# Fitting an antibody to a charged helix and loop on a cobalamin-binding domain

This site asks a binder to bury hydrophobic surface without stranding the charges mixed into it. It lies on a cobalamin B12-binding domain-containing protein from Actinomycetes, where a helix bearing both nonpolar and basic side chains emerges from an acidic loop. The binder is an antibody Fv, numbered sequentially along each chain. All structures and binding changes here are computed predictions, not experimental observations.

Target: MTTFRDSDLDRPGEAPGSAGRVLVAKIGLDGHDVGAKYVARLLRDSGFEVVYLGIRQRVEAVVRAAIDENVDIVGLSILSGSHVALVERVCALLAEEDDDPPPVVVGGVIPPEDHQALKELGVRAIFNAGTSPEQMVDVMRRLVIDPDAVAAGEP

Starting Fv: VH: QVQLQQSGPRLVRPSQTLSLTCAISGDSVTSDRVSWSWIRQSPSRGLEWLGRTYYALQWINDYAVSVKSRITVNPDTSRNQFTLQLNSVTPEDTALYYCARLADSLVAFDIWGQGTLVTVSS VL: QSALTQPASVSGSPGQSITISCTGTSSGDGILGFVSWYQQHPDKAPKVLLYEDDERASGVSSRFSGSKSGNTASLTISGLQAEDQADYHCSSLRGAGTVVFGGGTKLTVL

Co-folded model of the target and the binder:
Amino acid sequence: MTTFRDSDLDRPGEAPGSAGRVLVAKIGLDGHDVGAKYVARLLRDSGFEVVYLGIRQRVEAVVRAAIDENVDIVGLSILSGSHVALVERVCALLAEEDDDPPPVVVGGVIPPEDHQALKELGVRAIFNAGTSPEQMVDVMRRLVIDPDAVAAGEP
Amino acid sequence: QVQLQQSGPRLVRPSQTLSLTCAISGDSVTSDRVSWSWIRQSPSRGLEWLGRTYYALQWINDYAVSVKSRITVNPDTSRNQFTLQLNSVTPEDTALYYCARLADSLVAFDIWGQGTLVTVSS
Amino acid sequence: QSALTQPASVSGSPGQSITISCTGTSSGDGILGFVSWYQQHPDKAPKVLLYEDDERASGVSSRFSGSKSGNTASLTISGLQAEDQADYHCSSLRGAGTVVFGGGTKLTVL
Repeated sequence: MTTFRDSDLDRPGEAPGSAGRVLVAKIGLDGHDVGAKYVARLLRDSGFEVVYLGIRQRVEAVVRAAIDENVDIVGLSILSGSHVALVERVCALLAEEDDDPPPVVVGGVIPPEDHQALKELGVRAIFNAGTSPEQMVDVMRRLVIDPDAVAAGEP
Repeated sequence: QVQLQQSGPRLVRPSQTLSLTCAISGDSVTSDRVSWSWIRQSPSRGLEWLGRTYYALQWINDYAVSVKSRITVNPDTSRNQFTLQLNSVTPEDTALYYCARLADSLVAFDIWGQGTLVTVSS
Repeated sequence: QSALTQPASVSGSPGQSITISCTGTSSGDGILGFVSWYQQHPDKAPKVLLYEDDERASGVSSRFSGSKSGNTASLTISGLQAEDQADYHCSSLRGAGTVVFGGGTKLTVL
């Protein structure tokens, strides 16, 4: 695909929302949100519009917000425990609401043995402690433009 | 009116374990939206975060890489306190030790203990 | 070691403005996240001045302000007063739980 180059848009001073709209939520009972707040700040500083739901969100509320706000990506911040089951419910409910649902990404403390299960649920990216800010932003930008390319990317 | 009161020995011999206690009043060691850290200060290193504990469905600990092999931070819910244990100390561990609360709402250490100067010397 | 670089000392006269920088590294854990600033008078514990890069803590004078651009954060003190003579520390926290501090800056009010 040939893309036009628009230097005004390339460096607009990080105009809000120009990179896409991302929902960030922490589902489950955990009340600690520093990581989710950091991700929200990083994405905002990188030109995304961020819908930040905060902590202790029920799956149904996340899905409703994602649909109502017409987000480009659903970002879930999860502390270990029931994360695979919660992500499965989010993905299932999104699919019930939309024939072409936004991609889901997951960040947090996720055991390595659960990474394959999350990918089989259709999670497009898993962000952990080793993920640099640049890597996260690059993946998120790619997902806004081509949500299926990252999922199919076996590079 | 949250307060942190430190206690523990001020002199520790090399190769032994440094142990300090931080008692919490006006808050709970299990409170959500806060975490409990140990931070030390020396002329050569300035302030140095060592590690933390907090409750989030289970107890979580995070430790600085520089001390990760030697440090333990333990909560004690019955006494509403948390402790620092630093094993195998050397004179390089001589410092002023602080406990501190990180408030998630600020992403900052908003409450500090009074400080305990610990000397590691033979 | 300090992952964040601060000048070792700065000085100013009453009424002047001064700025203290806090620079992270280009990669790894030293990349700035949420930045906070602490004031420490001799023989006292640090006290939070600013949090989340530029928000003032409760009771902190509007003479203190913060900013962050790229990998450098700044604390600016305007209308310098004698009681501002203290050590100033920056810190950074990004998600994964690691907190790093700067080496500290001694402010002398002349």

At the start, the light chain covers the helix: its Phe34 lies against target Lys37, Tyr38 and Arg41, while its Glu52 and Asp53 supply countercharges. The heavy chain takes the loops, with its Tyr54 on target His32, its Asp32 paired with target Arg56, and its Asp104 at the loop-helix junction.

## Heavy-chain R33E

This mutation reverses the charge of Arg33 in CDR-H1, which only grazes target Gly31, His32 and Ile55. Adding R33E should make binding weaker, so the starting design remains the current lead. The variant cannot be placed reliably on the target, which leaves the structural cause open.

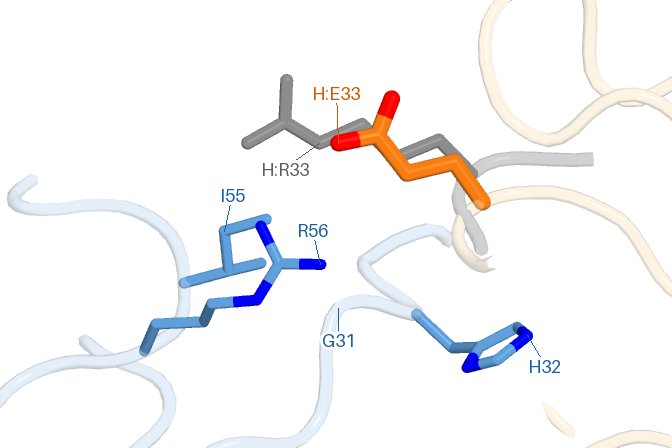
Heavy-chain R33E, with the old side chain gray, the new one orange, and target Gly31, His32, Ile55 and Arg56 blue. Each close-up shows one of several predicted models, with close polar atoms joined by dashes; the discussion ignores those that don't recur across predictions.

## Light-chain G33V

Gly33 in CDR-L1 has no side chain and hardly reaches target Tyr38. The G33V change increases predicted affinity, and this variant becomes the lead. Valine rests against target Tyr38 and Arg41, probably covering surface that glycine leaves exposed. The pose also shifts: light-chain Lys68 pairs with target Asp45, and light-chain Leu93 replaces its neighbour Arg94 against Tyr38, so some benefit may be indirect.

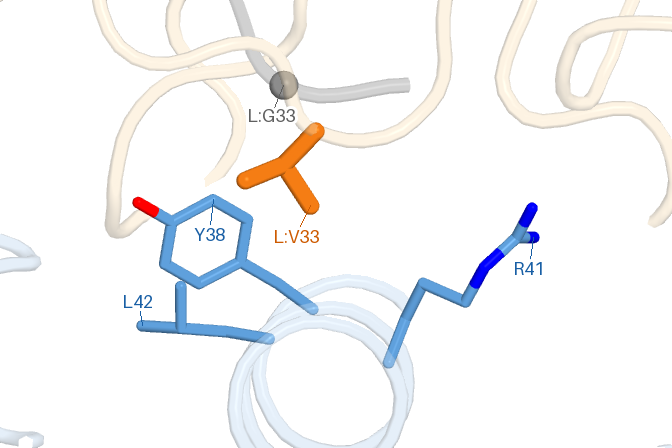
Light-chain G33V beside target Tyr38, Arg41 and Leu42.

## Heavy-chain R33Q

In the shifted pose, heavy-chain Arg33 forms a salt bridge with target Asp33. In the R33Q variant, the modelled interaction is essentially preserved, and the lead keeps arginine. Glutamine merely brushes target Gly31, His32 and Ile55. The lost bridge seems worth little, perhaps because pairing the charges only just repays their desolvation.

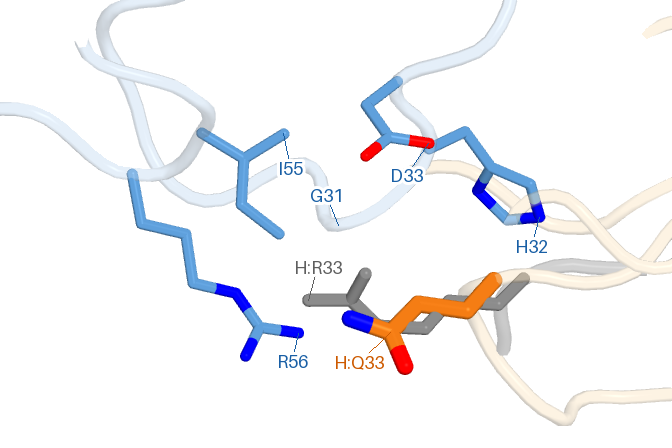
Heavy-chain R33Q near target Gly31, His32, Asp33 and Ile55.

## Light-chain G95S

Gly95 in CDR-L3 makes only glancing contact with target Tyr38. With G95S, the current lead is expected to be matched as a binder, and it stays in place. Serine settles against Tyr38, while heavy-chain Ala56 and Leu57 reach target Leu79 and Ser80, respectively. These additions apparently contribute little on balance.

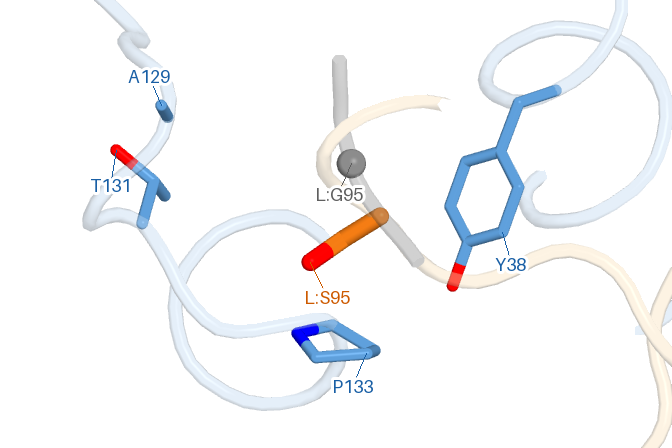
Light-chain G95S with target Tyr38, Ala129, Thr131 and Pro133.

## Light-chain V33I/G95S

Here serine again replaces Gly95 at the edge of target Tyr38, while Val33, which lies on target Tyr38 and Arg41, grows by one carbon. Under V33I/G95S, interaction with the target is predicted to be favoured, and both mutations are carried forward.

Isoleucine keeps valine's contacts and extends to target Leu42. Serine meets target Tyr38 and Pro133, while light-chain Phe34 loses Tyr38. Since G95S alone makes little difference, the longer hydrophobic reach of isoleucine is the likelier cause, although the two may cooperate.

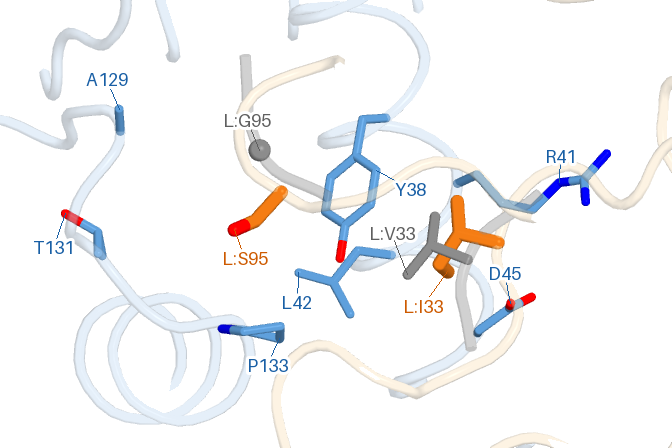
Light-chain V33I/G95S among target Tyr38, Arg41, Leu42 and Pro133.

## Heavy-chain D104S/light-chain G28P

Asp104 in CDR-H3 hydrogen-bonds to the backbone of target Asp33, despite their like charges. It also touches target Val34 and bonds through its own backbone to target Lys37. The backbone of Gly28 in CDR-L1 bonds to target Glu134. Given D104S/G28P, predicted binding drops, and the lead is unchanged.

Serine bonds to Asp33 and retains Lys37 but loses Val34. Proline, which lacks an amide hydrogen, scarcely contacts Glu134. Either loss could be responsible, and a new contact between light-chain Ala96 and target Ala129 does not appear to compensate.

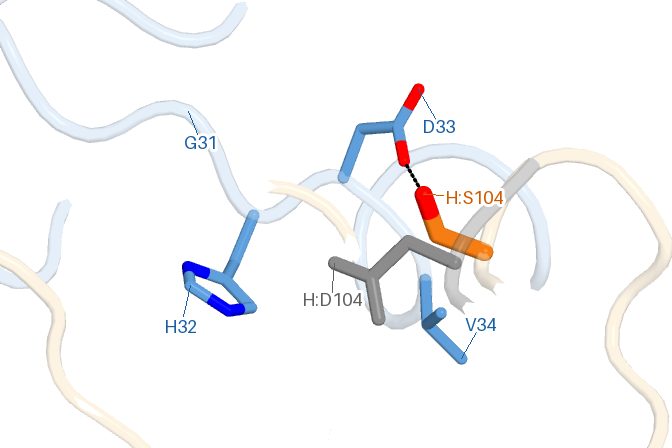
Heavy-chain D104S beside target Gly31, His32, Asp33 and Val34.

## Heavy-chain V107W

Val107 in CDR-H3 sits just within reach of target Val34 and Lys37. Adding V107W should make binding much weaker, so valine stays. Tryptophan presses on both residues, and light-chain Glu52 gains a salt bridge to Lys37, but heavy-chain Asp104 loses its hold on Val34 and Lys37. The bulky indole probably makes its contacts by displacing better ones.

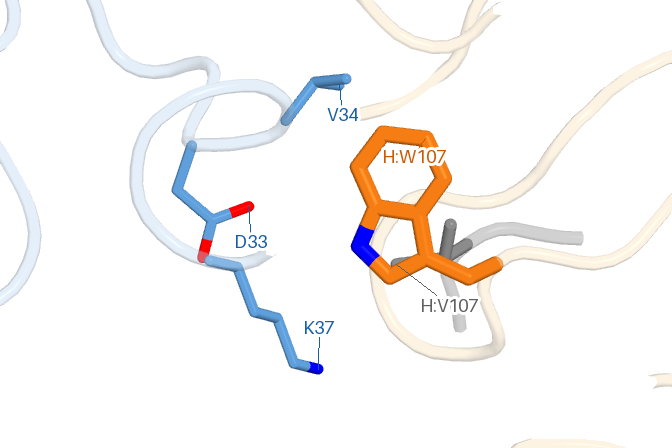
Heavy-chain V107W with target Asp33, Val34 and Lys37.

## Heavy-chain A56S/light-chain F34V

Ala56 in CDR-H2 rests on target His32, and Phe34 in CDR-L1 spans target Lys37 and Arg41. The A56S/F34V change does not appreciably alter computed affinity, and neither mutation is kept.

Serine retains His32 and adds a hydrogen bond to target Asp30, whereas valine reaches only Arg41. Heavy-chain Asp32 and Arg33 gain contacts with target Gly31, while heavy-chain Leu57 leaves Asp30. Gains and losses may cancel, but this variant cannot separate them.

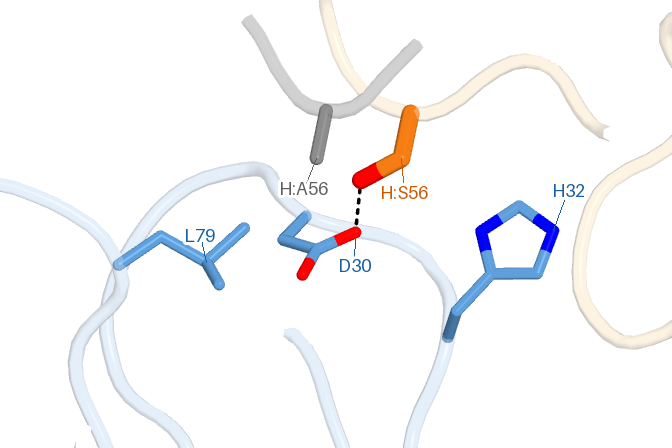
Heavy-chain A56S near target Asp30, His32 and Leu79.

## Heavy-chain V34Q/light-chain G28R

Heavy-chain Val34 in CDR-H1 now only skims target His32, while light-chain Gly28 has its backbone bond to target Glu134. In the V34Q/G28R variant, the predicted interaction is about as strong, so the lead stands.

Glutamine is equally peripheral, and arginine finds no lasting partner. Heavy-chain Asp32 gains hydrogen bonds to the backbone of target Gly31 and His32, possibly offsetting packing lost elsewhere on target Asp30, His32 and Val34. The Glu134 bond looks dispensable in this setting.

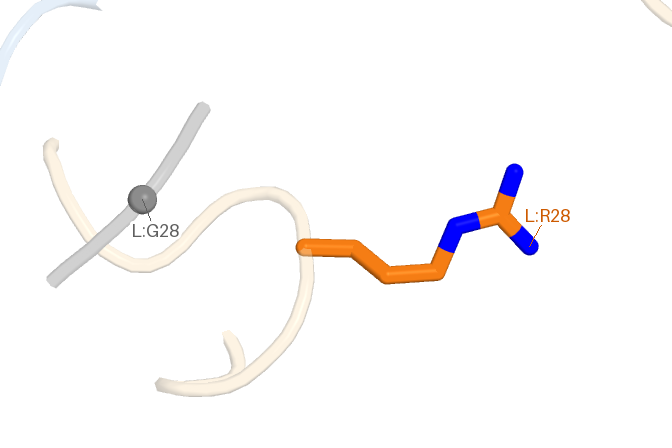
Light-chain G28R, with the old binder laid onto the new pose and no target residue close enough to draw.

## Light-chain F34L

This mutation exchanges the ring of Phe34, lying across target Lys37 and Arg41, for a smaller aliphatic group. With F34L, the current lead is expected to be outperformed, and the variant takes its place.

Leucine keeps both contacts. Lys37 gains a salt bridge with light-chain Glu52 and a hydrogen bond with the backbone of heavy-chain Ser105. Heavy-chain Arg33 bonds to the backbone of target Gly31, though heavy-chain Leu57 loses target Asp30. Leucine plausibly covers the hydrocarbon stems of the basic residues while leaving polar partners more room to approach.

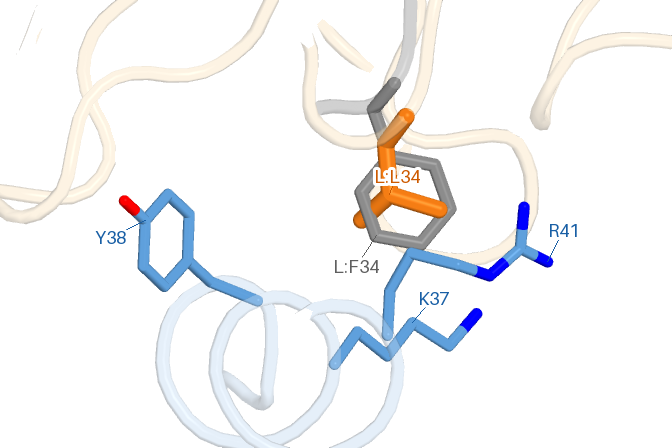
Light-chain F34L beside target Lys37, Tyr38 and Arg41.

## Heavy-chain R33H/Y55L

Arg33 now engages target Gly31, Asp33 and Ile55, but sits near the like charge of target Lys37. Tyr55 in CDR-H2 hardly meets target His32. Under R33H/Y55L, the modelled interaction is largely unaffected, and neither mutation is retained.

Histidine keeps only Ile55. The leucine backbone bonds to His32, which loses contact with heavy-chain Ala56. Relief of repulsion and the new bond may balance the losses.

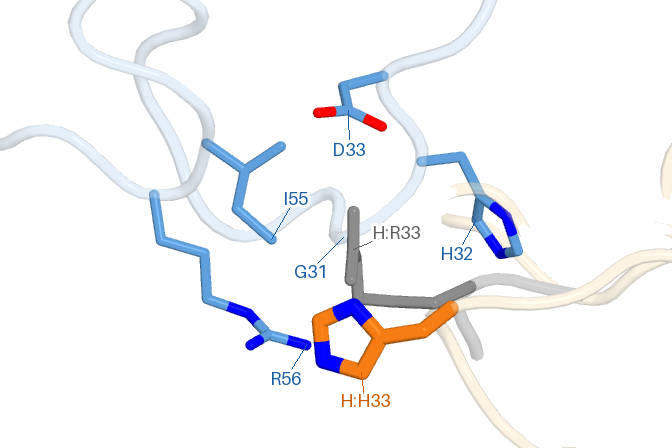
Heavy-chain R33H with target Gly31, His32, Asp33 and Ile55.

## Light-chain L34G

Glycine removes the Leu34 side chain that covers target Lys37 and Arg41. Given L34G, predicted binding falls, and the lead keeps leucine. Only a faint contact with Arg41 remains at this position. Light-chain Glu52 gains a salt bridge to that arginine, but this apparently cannot replace the nonpolar packing.

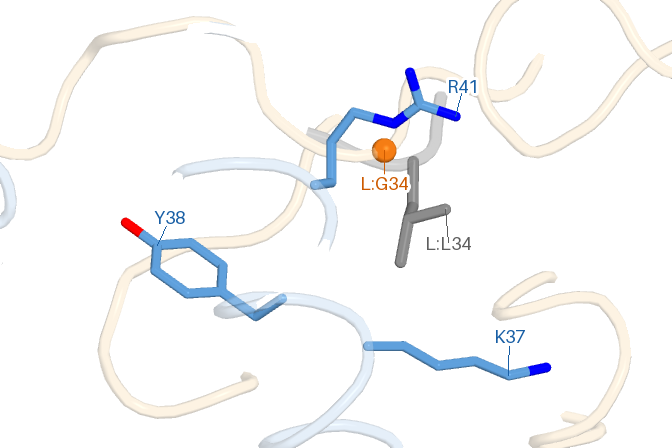
Light-chain L34G beside target Lys37, Tyr38 and Arg41.

## Heavy-chain R33E on the current lead

The charge reversal returns, now removing an arginine that contacts target Gly31, Asp33 and Ile55. Adding R33E here should make binding little different, so the lead is unchanged.

Glutamate lies against Gly31 and Ile55 and pairs with target Arg56. With both charges available nearby, one salt bridge can seemingly substitute for another. The same mutation is predicted to weaken the starting design, so this tolerance probably depends on the pose.

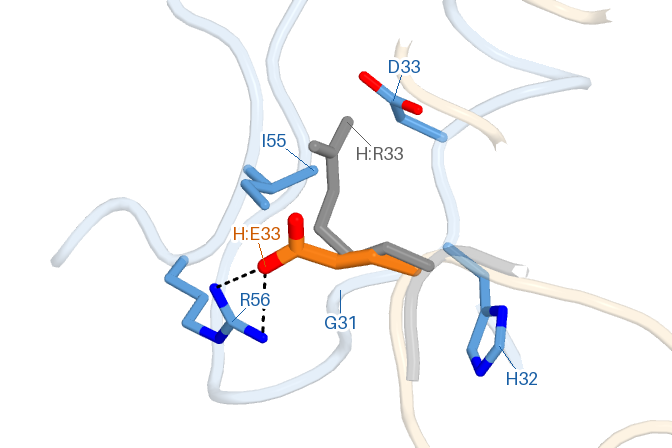
Heavy-chain R33E near target Gly31, Asp33, Ile55 and Arg56.

## Light-chain L34V

Valine is now tested alone, shortening the leucine that spans target Lys37 and Arg41. The L34V change sharply decreases predicted affinity and is not kept. Valine again reaches only Arg41, and heavy-chain Arg33 loses its bonds to target Gly31 and Asp33.

Insufficient reach is a likely factor. The earlier, neutral valine variant faces a weaker lead with phenylalanine here and includes a second mutation, so the results need not conflict. The contacts do not explain why valine costs more than glycine.

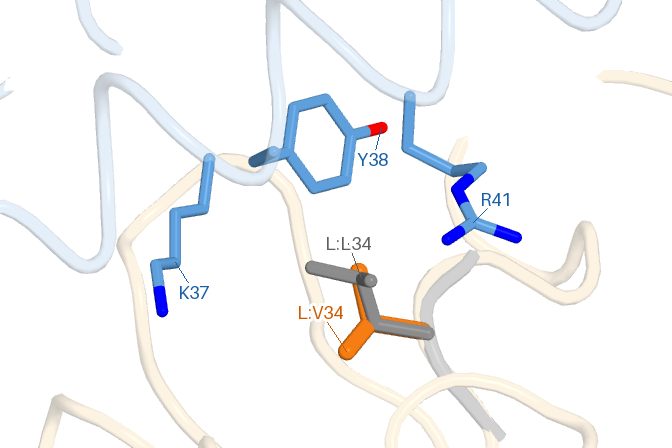
Light-chain L34V beside target Lys37, Tyr38 and Arg41.

## Heavy-chain D104N

Asparagine keeps the shape of Asp104 but removes its charge, at a position contacting target Asp33, Val34 and Lys37. Given D104N, computed binding stays about level, and aspartate remains. The Val34 and Lys37 contacts survive, but the bond to Asp33 goes, as do the polar contacts of heavy-chain Arg33. Reduced repulsion may offset those losses.

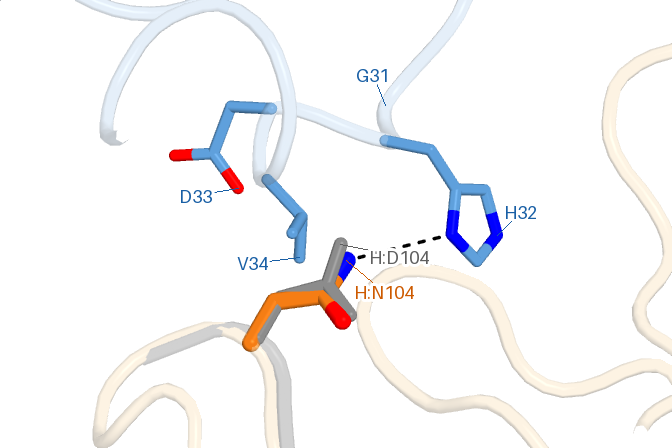
Heavy-chain D104N with target Gly31, His32, Asp33 and Val34.

## Light-chain L34D

This mutation puts a carboxylate where Leu34 lies against the positively charged target residues Lys37 and Arg41. Against L34D, the current lead is expected to remain by far the better binder. Aspartate makes no stable target contact, and light-chain Glu52 loses its bridge to Lys37, although heavy-chain Gln58 and Val107 gain contacts elsewhere. A short acid probably covers the basic residues' stems poorly and may repel Glu52.

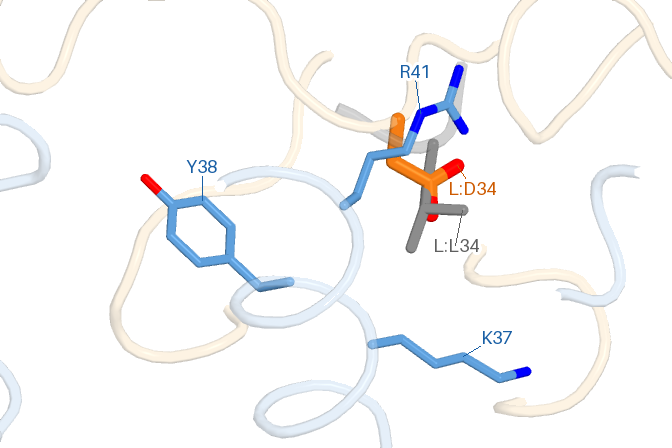
Light-chain L34D beside target Lys37, Tyr38 and Arg41.

## Light-chain G33I/F34L/G95S and what the target wants

The best design overall carries light-chain G33I/F34L/G95S and an unchanged heavy chain. It is predicted to bind far better than the start, with a confidently modelled interface.

Final Fv: VH: QVQLQQSGPRLVRPSQTLSLTCAISGDSVTSDRVSWSWIRQSPSRGLEWLGRTYYALQWINDYAVSVKSRITVNPDTSRNQFTLQLNSVTPEDTALYYCARLADSLVAFDIWGQGTLVTVSS VL: QSALTQPASVSGSPGQSITISCTGTSSGDGILILVSWYQQHPDKAPKVLLYEDDERASGVSSRFSGSKSGNTASLTISGLQAEDQADYHCSSLRSAGTVVFGGGTKLTVL

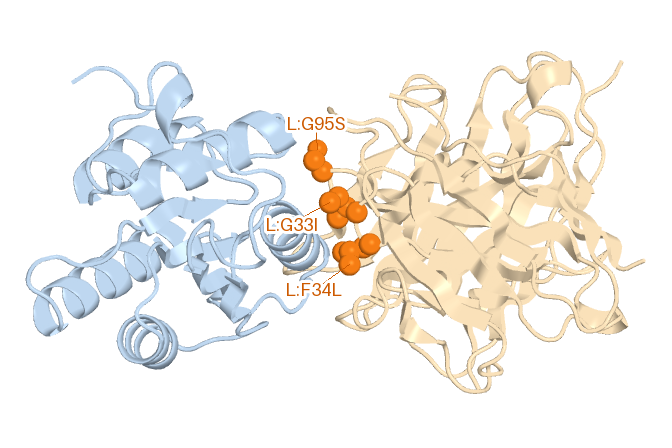
The whole final complex, with the target pale blue, the binder pale orange and the side chains that differ from the start as orange spheres.

The predictions favour well-sized aliphatic side chains in CDR-L1 against the target helix. Light-chain position 33 does best with isoleucine, reaching target Tyr38, Arg41 and Leu42, and position 34 with leucine, spanning target Lys37 and Arg41. Light-chain Leu93 and Ser95 also cover Tyr38, though serine shows no predicted benefit alone. Charges sit around this patch, where light-chain Glu52, Asp53 and Lys68 pair with target Lys37, Arg41 and Asp45, respectively.

On the heavy chain, the favoured design keeps Asp32 paired with target Arg56, and Tyr54 and Ala56 on target His32. Position 104 accepts aspartate or asparagine, both touching target Val34 and Lys37, while position 33 tolerates several polar side chains in the later poses.

The predictions argue against tryptophan at heavy-chain 107, against combining heavy-chain D104S with light-chain G28P, and against shortening light-chain Leu34 or making it acidic. At that position, the target's lysine and arginine appear to reward nonpolar cover more than an opposite charge.